# Changes to an antibody Fv against a transcriptional repressor

The target was a transcriptional repressor, or possibly one domain of it.

Target sequence: MQRDTKQRQAIRKAFTDADRPLGPTEVLDLAGEHVDGLGQATVYRAIKAFVDEGWLVPVELPGEPARYELSDKGHHHHFRCRTCGSVFDLVGCVKGLEKLLPKGFKLEDHEILLYGLCDNCA

Starting Fv, numbered sequentially along each chain: VH: EVQLVESGGGLVQPGGSLRLSCAASGFTFDDYRMSWVRQAPGKGLEWVASIRPFSGKADYADSVKGRFTISADTSKNTAYLQMNSLRAEDTAVYYCARTGLKTGSFLLWGQGTLVTVSS VL: DIQMTQSPSSLSASVGDRVTITCRASQDIYKKLAWYQQKPGKAPKLLIYSASSLQSGVPSRFSGSGSGTDFTLTISSLQPEDFATYYCQQTYTLSATFGQGTKVEIK

The two are predicted to dock like this:
Amino acid sequence: MQRDTKQRQAIRKAFTDADRPLGPTEVLDLAGEHVDGLGQATVYRAIKAFVDEGWLVPVELPGEPARYELSDKGHHHHFRCRTCGSVFDLVGCVKGLEKLLPKGFKLEDHEILLYGLCDNCA
Amino acid sequence: EVQLVESGGGLVQPGGSLRLSCAASGFTFDDYRMSWVRQAPGKGLEWVASIRPFSGKADYADSVKGRFTISADTSKNTAYLQMNSLRAEDTAVYYCARTGLKTGSFLLWGQGTLVTVSS
Amino acid sequence: DIQMTQSPSSLSASVGDRVTITCRASQDIYKKLAWYQQKPGKAPKLLIYSASSLQSGVPSRFSGSGSGTDFTLTISSLQPEDFATYYCQQTYTLSATFGQGTKVEIK
Repeated sequence: MQRDTKQRQAIRKAFTDADRPLGPTEVLDLAGEHVDGLGQATVYRAIKAFVDEGWLVPVELPGEPARYELSDKGHHHHFRCRTCGSVFDLVGCVKGLEKLLPKGFKLEDHEILLYGLCDNCA
Repeated sequence: EVQLVESGGGLVQPGGSLRLSCAASGFTFDDYRMSWVRQAPGKGLEWVASIRPFSGKADYADSVKGRFTISADTSKNTAYLQMNSLRAEDTAVYYCARTGLKTGSFLLWGQGTLVTVSS
Repeated sequence: DIQMTQSPSSLSASVGDRVTITCRASQDIYKKLAWYQQKPGKAPKLLIYSASSLQSGVPSRFSGSGSGTDFTLTISSLQPEDFATYYCQQTYTLSATFGQGTKVEIK
């Protein structure tokens, strides 16, 4: 078990406060508001440790670097703002996705990614 | 030695208040969502509330919204359930449970504490 | 709000019997389902997570199957210690809804 530090706790706070997928640069900016001297190398190492522990999960969007969010959020989907680049969680789901399948196909999982403008950029 | 220990149950009159405690040990308390699940006598399990201890973000069942408040004190590794405006139908054994990080299921449970609401 | 309906509400069985309990969700929850065993006076014990994954330390006579809306817990050869009440729980949303329970009694 790794010891917590002020920097590691600031990174935890960034993820819990935002409660949405964050890239390492976003994490550095948000956590840096609460602790001085935070560097990108420390952020990458903390994220890797949190993913290894199962506290974070990666969020992969097509053609983009990975972002990370808290695990244990239940079923949810993602929205990508095309202007600011932030990714948001969407609670809820659509029914009837299996109707898109050819006969004999079985739906086992799905991911929904929506694109547009968030409330700040709209 | 991973364990959860509930306390604070007892007899209370309708309209009264009671606070339950769930003391956690043997794991990193801040990392896990903590939940209260209750069971009325002879009845099934009912989820009541959950909290992420580090952020304080909480979720509630509709049946208790506005009356119950879940909280956590990370310095004491303890979750709390403040129950106000208690009703007879709140009579139950109240369990504290820890949510699995990747599964969303409850692997770790406390022993339960009995709350009886009657005149 | 996702409702979980178990069948049957109770059943009687003998040691050695194959026992099957079903759970139906009011909407598609994919494989986000857990099964618990509870004995009188005790906290529930996790048996199955993610619909079919056996929790460590649980005997292999327990198995889970299903996806979508219909799920089954099977005990292949009932043992004396298996007389208990069984609950399903959806893990699809944060509002952890349980089925009403199935009591398995000695015949």

All structures and outcomes were computed, and none was confirmed by experiment.

## 1. VL K32R

The change VL K32R in CDR-L1 left the ranking about the same. The lysine had no stable partner, whereas the arginine lay against target H75. The added contact brought no evident benefit, and the starting design was retained.

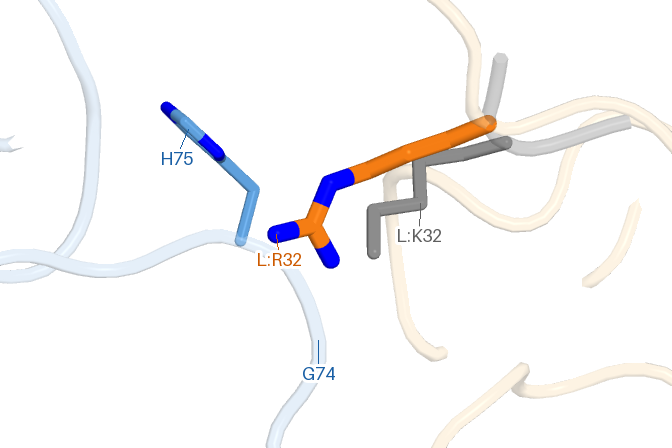
VL K32R near target G74 and H75, with the old side chain in gray, the new one in orange and target residues in blue. Only one of the repeated predictions is pictured each time, with dashes for its possible hydrogen bonds; only those that persist from model to model count as bonds in the text.

## 2. VH K102D

VH K102D in CDR-H3 ranked worse and was dropped. The lysine had rested against target G54, but with aspartate the complex could not be modelled reliably. A shorter side chain and a negative charge near target E53 were both possible causes.

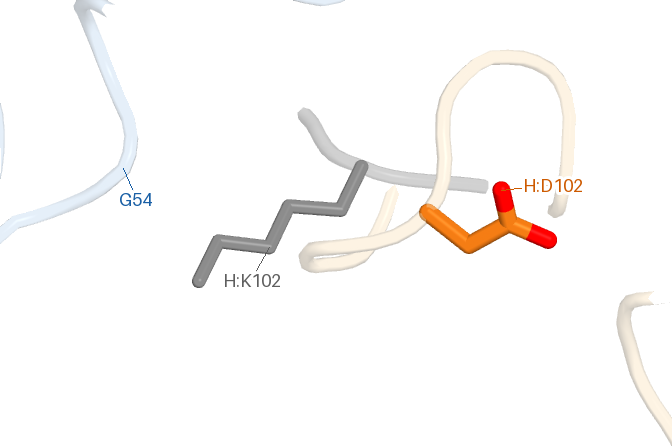
VH K102D and target G54.

## 3. VL L94I

The calculation was indifferent to VL L94I in CDR-L3, and leucine stayed. Both isomers leaned on target K73, suggesting that the position of the branch mattered little to this contact.

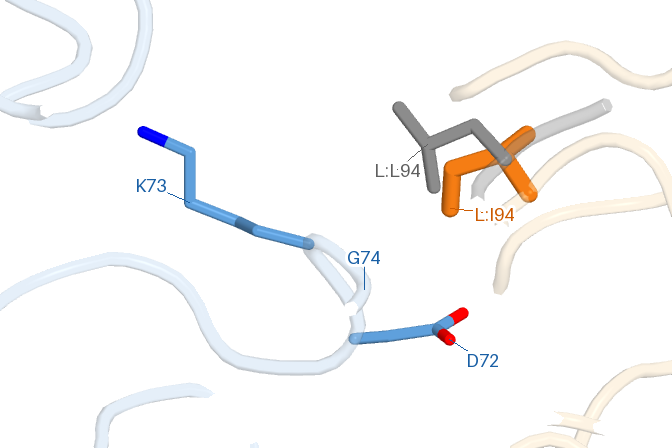
VL L94I with target D72, K73 and G74.

## 4. VH F54L

VH F54L in CDR-H2 was predicted to strengthen binding and gave the best design so far. Like phenylalanine, leucine sat against R12, K13 and T16 on a target helix. Elsewhere, VL S67 gained a hydrogen bond to target K106. The smaller side chain may have let the Fv settle better while still covering the nonpolar parts of the same residues.

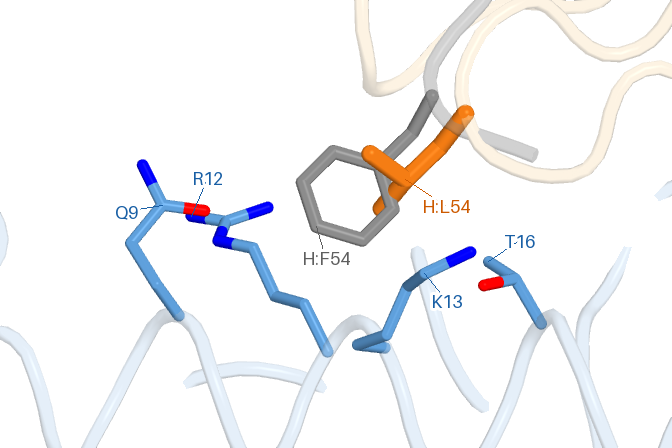
VH F54L beside target Q9, R12, K13 and T16.

## 5. VH L54W and VH L101R

Together, VH L54W and VH L101R ranked far worse, and neither was kept. VH L54 had covered the target helix, while VH L101 in CDR-H3 had touched target G54 and W55 and hydrogen-bonded through its backbone to S71 and D72. The variant yielded no dependable structure, so the effects of bulk at one site and charge at the other could not be separated.

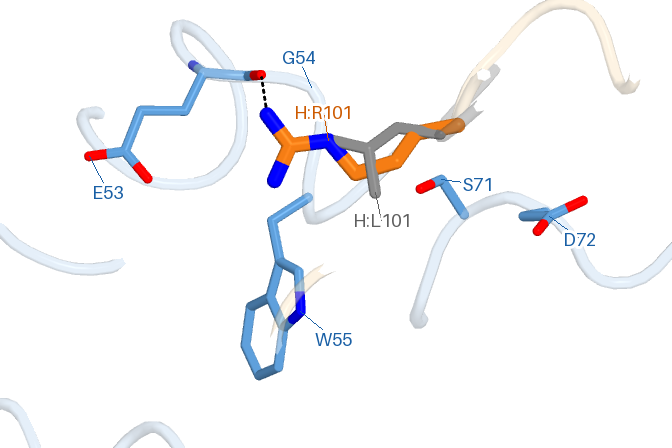
VH L101R with target G54, W55, S71 and D72.

## 6. VH G100N and VL L94S

The pairing of VH G100N with VL L94S was disfavored and set aside. Asparagine at VH 100 only grazed target D72, as glycine had. Serine at VL 94 gave up leucine's contact with target K73 and merely brushed G54. The lost nonpolar contact was a plausible cost, but so was the loss of glycine's backbone freedom.

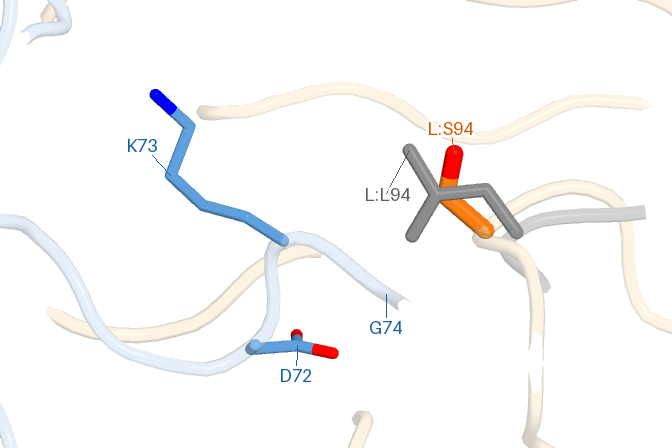
VL L94S near target D72, K73 and G74.

## 7. VH L101F and VL Y92E

A variant carrying VH L101F and VL Y92E ranked about level with the best design so far and was not adopted. Phenylalanine still met target G54 and W55 but lacked the backbone hydrogen bonds to S71 and D72. Glutamate preserved tyrosine's contacts with target H75, including a bond between backbones, which needs no particular side chain.

Meanwhile, VH R52 traded a hydrogen bond to the target D72 backbone for salt bridges with D19 and D72. VH K102 reached target V57, and VL Y30 lost touch with target E108 and D109. These gains and losses may have cancelled.

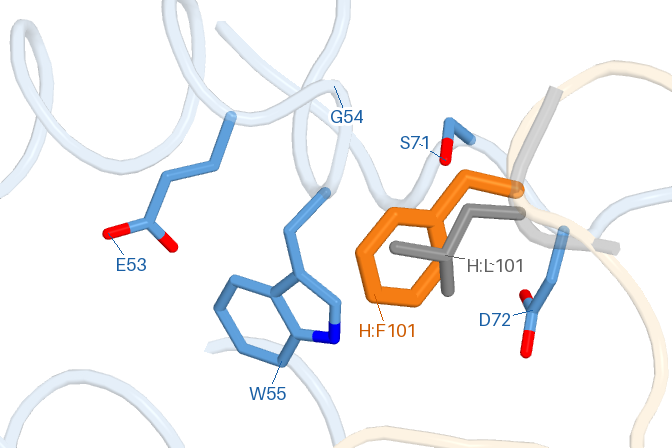
VH L101F with target G54, W55, S71 and D72.

## 8. VH D31Y and VH L101Y

Combining VH D31Y with VH L101Y was expected to hurt, and both were discarded. Tyrosine at VH 31 in CDR-H1 touched target R12 but could not replace aspartate's salt bridge to it. Tyrosine at VH 101 met target G54 and W55 without the bonds to S71 and D72.

VH R52 again formed its salt bridges, now close to the like charge of target K73, and VL S67 lost its bond to target K106. The decline could not be assigned to either change alone.

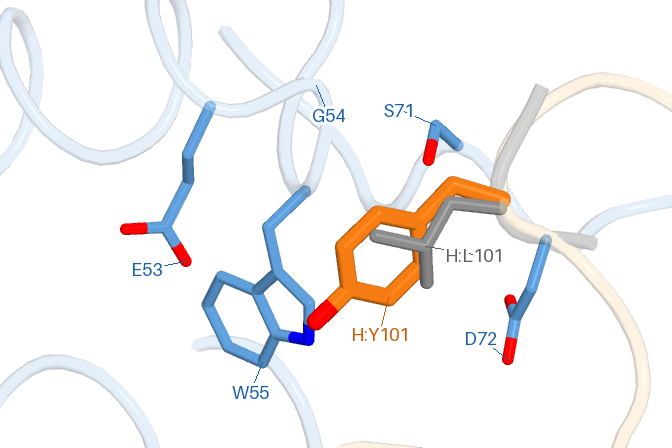
VH L101Y with target G54, W55, S71 and D72.

## 9. VH R52W

VH R52W in CDR-H2 was strongly disfavored, so arginine remained. It had lain against target L70 and donated a hydrogen bond to the D72 backbone. With tryptophan, the placement of the Fv became uncertain. A rigid, neutral ring was probably a poor substitute for a flexible cation near target D19 and D72.

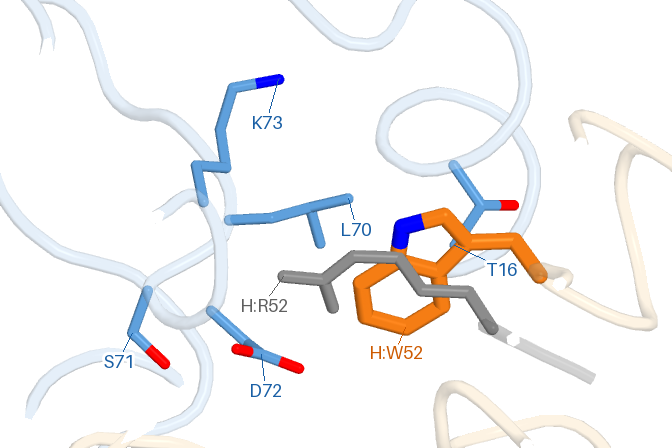
VH R52W among target T16, L70, S71, D72 and K73.

## 10. VH T99V

With VH T99V in CDR-H3, the design ranked better, and the change was carried forward. Threonine had scarcely reached target D72, and valine made no lasting target contact, so the effect appeared indirect.

VH R33 now pressed against target D72 and bonded to its backbone, while VH R52 lost its bond there and gained contact with target T16. VH L101 lost its backbone bonds to target S71 and D72. Replacing a hydroxyl with a methyl may have shifted the loops, although the contacts did not show why this arrangement was preferred.

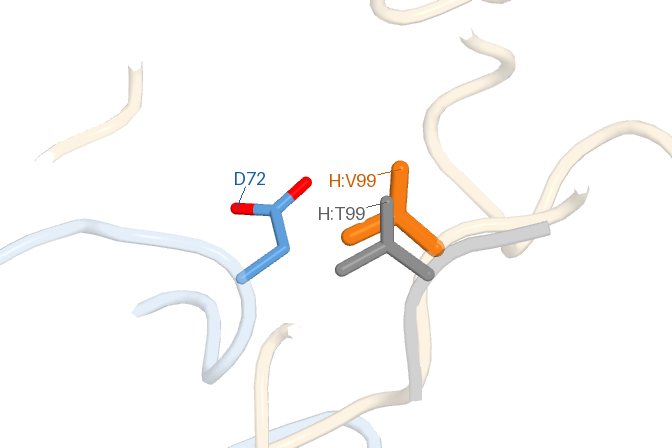
VH T99V and target D72.

## 11. VH L54W

On its own, VH L54W was predicted to weaken binding greatly and was rejected. Tryptophan kept leucine's contact with target T16 and added L70, and VH L101 regained its bond to target S71. However, hydrogen bonds from VH D30, D31 and R33 to target Q9, W55 and D72, respectively, disappeared. The large ring seemed to displace neighboring CDR-H1, consistent with the preference for leucine over phenylalanine.

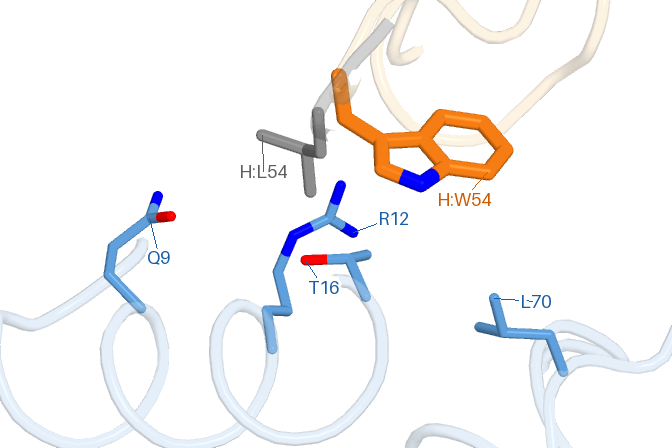
VH L54W beside target Q9, R12, T16 and L70.

## 12. VH L101F and VH G104L

VH L101F and VH G104L were jointly favored by the calculation and entered the best design so far. Phenylalanine covered target G54 and W55 as leucine had, and here there were no backbone bonds at that position to lose. At VH 104, leucine reached target D72, where glycine had made no stable contact. VH R33 eased off target D72 while keeping its polar bonds, and VL L94 lost contact with target G74.

The new contact at VH 104 offered a plausible explanation, but neither change was tested alone.

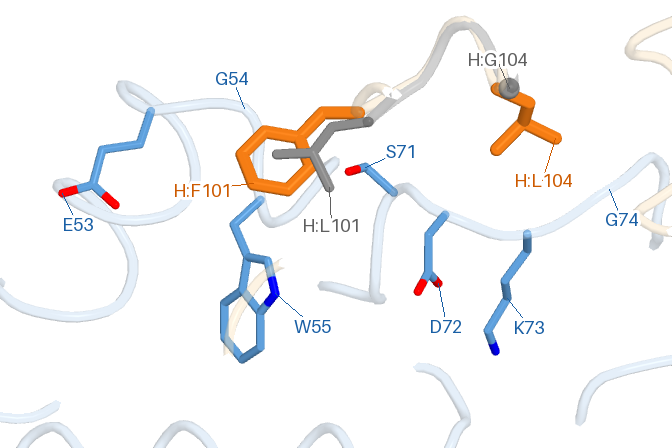
VH L101F and VH G104L with target G54, W55, S71 and D72.

## 13. VH D31A

VH D31A made no clear difference and was not taken up. Alanine kept the backbone hydrogen bond to target W55 but lost the salt bridge to R12 and the close fit against both residues. It also removed a negative charge near target E53, which may have offset those losses.

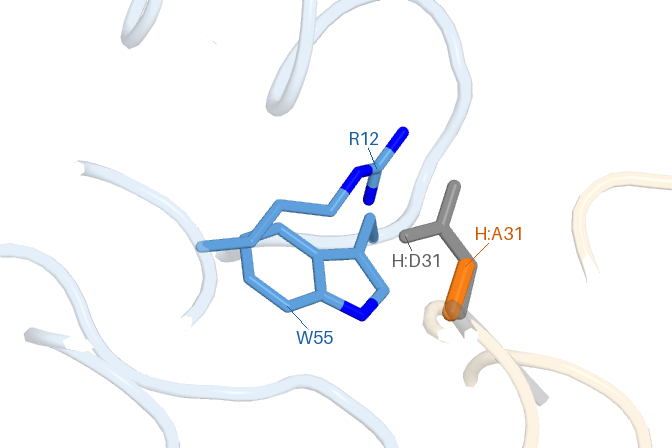
VH D31A near target R12 and W55.

## 14. VH R52N and VH F101G

The variant with VH R52N and VH F101G ranked far worse and was abandoned. Arginine had formed salt bridges with target D19 and D72 and touched T16 and L70, while phenylalanine had covered target G54 and W55. No trustworthy arrangement emerged for the variant. Lost charge pairing, lost nonpolar surface or both could have been responsible.

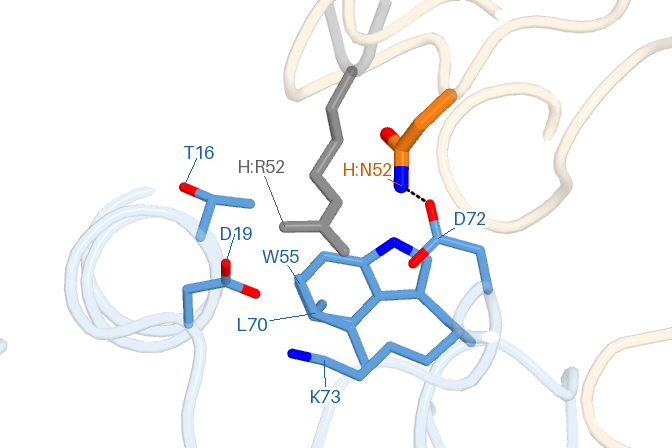
VH R52N among target T16, D19, L70 and D72.

## 15. VH F101R

VH F101R was expected to hurt binding, and phenylalanine was retained. Arginine still lay over target G54 and W55 and added a hydrogen bond to the E53 backbone, while VH K57 gained one to the target D17 backbone. The decline despite these additions suggested that this patch preferred a nonpolar partner.

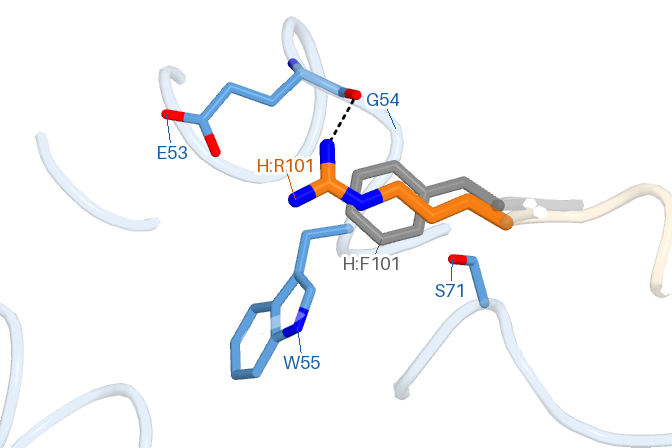
VH F101R with target E53, G54, W55 and S71.

## 16. VL Y30S

After VL Y30S in CDR-L1, the ranking hardly moved, and tyrosine stayed. It had spanned target L107 through H110 and hydrogen-bonded to H110, whereas serine only bonded to the target E108 backbone. The contacts did not explain why so much surface was dispensable.

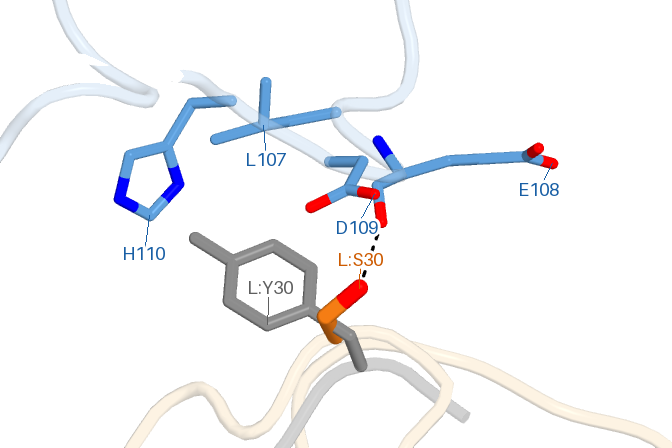
VL Y30S alongside target L107, E108, D109 and H110.

## The resulting design and the target's preferences

The best design overall carried VH F54L, T99V, L101F and G104L. It ranked far better than the start, and its interface was predicted with confidence.

Final sequences: VH: EVQLVESGGGLVQPGGSLRLSCAASGFTFDDYRMSWVRQAPGKGLEWVASIRPLSGKADYADSVKGRFTISADTSKNTAYLQMNSLRAEDTAVYYCARVGFKTLSFLLWGQGTLVTVSS VL: DIQMTQSPSSLSASVGDRVTITCRASQDIYKKLAWYQQKPGKAPKLLIYSASSLQSGVPSRFSGSGSGTDFTLTISSLQPEDFATYYCQQTYTLSATFGQGTKVEIK

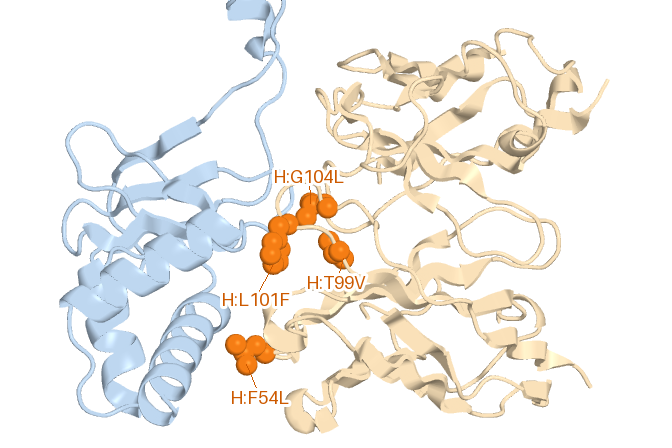
The whole final complex, with the target in pale blue, the binder in pale orange and side chains that differ from the start as orange spheres.

The predictions favored an interface carried mainly by VH. At VH 54, the target helix bearing R12, K13 and T16 suited a medium-sized aliphatic side chain. At VH 101, target G54 and W55 suited leucine or phenylalanine. Acidic target D19 and D72 were met by the positive charges of VH R33, R52 and K57, of which only R52 was tested. Valine was favored at VH 99, as was leucine at VH 104 in company with VH F101.

The calculation was more tolerant at VL 30 and VL 32, and it accepted alanine at VH 31 and isoleucine at VL 94. It argued against tryptophan at VH 52 or 54, arginine at VH 101 and aspartate at VH 102. The pairs VH G100N with VL L94S, VH D31Y with L101Y, and VH R52N with F101G were also disfavored. Across these predictions, side chains of suitable size and charge counted for more than extra contacts alone.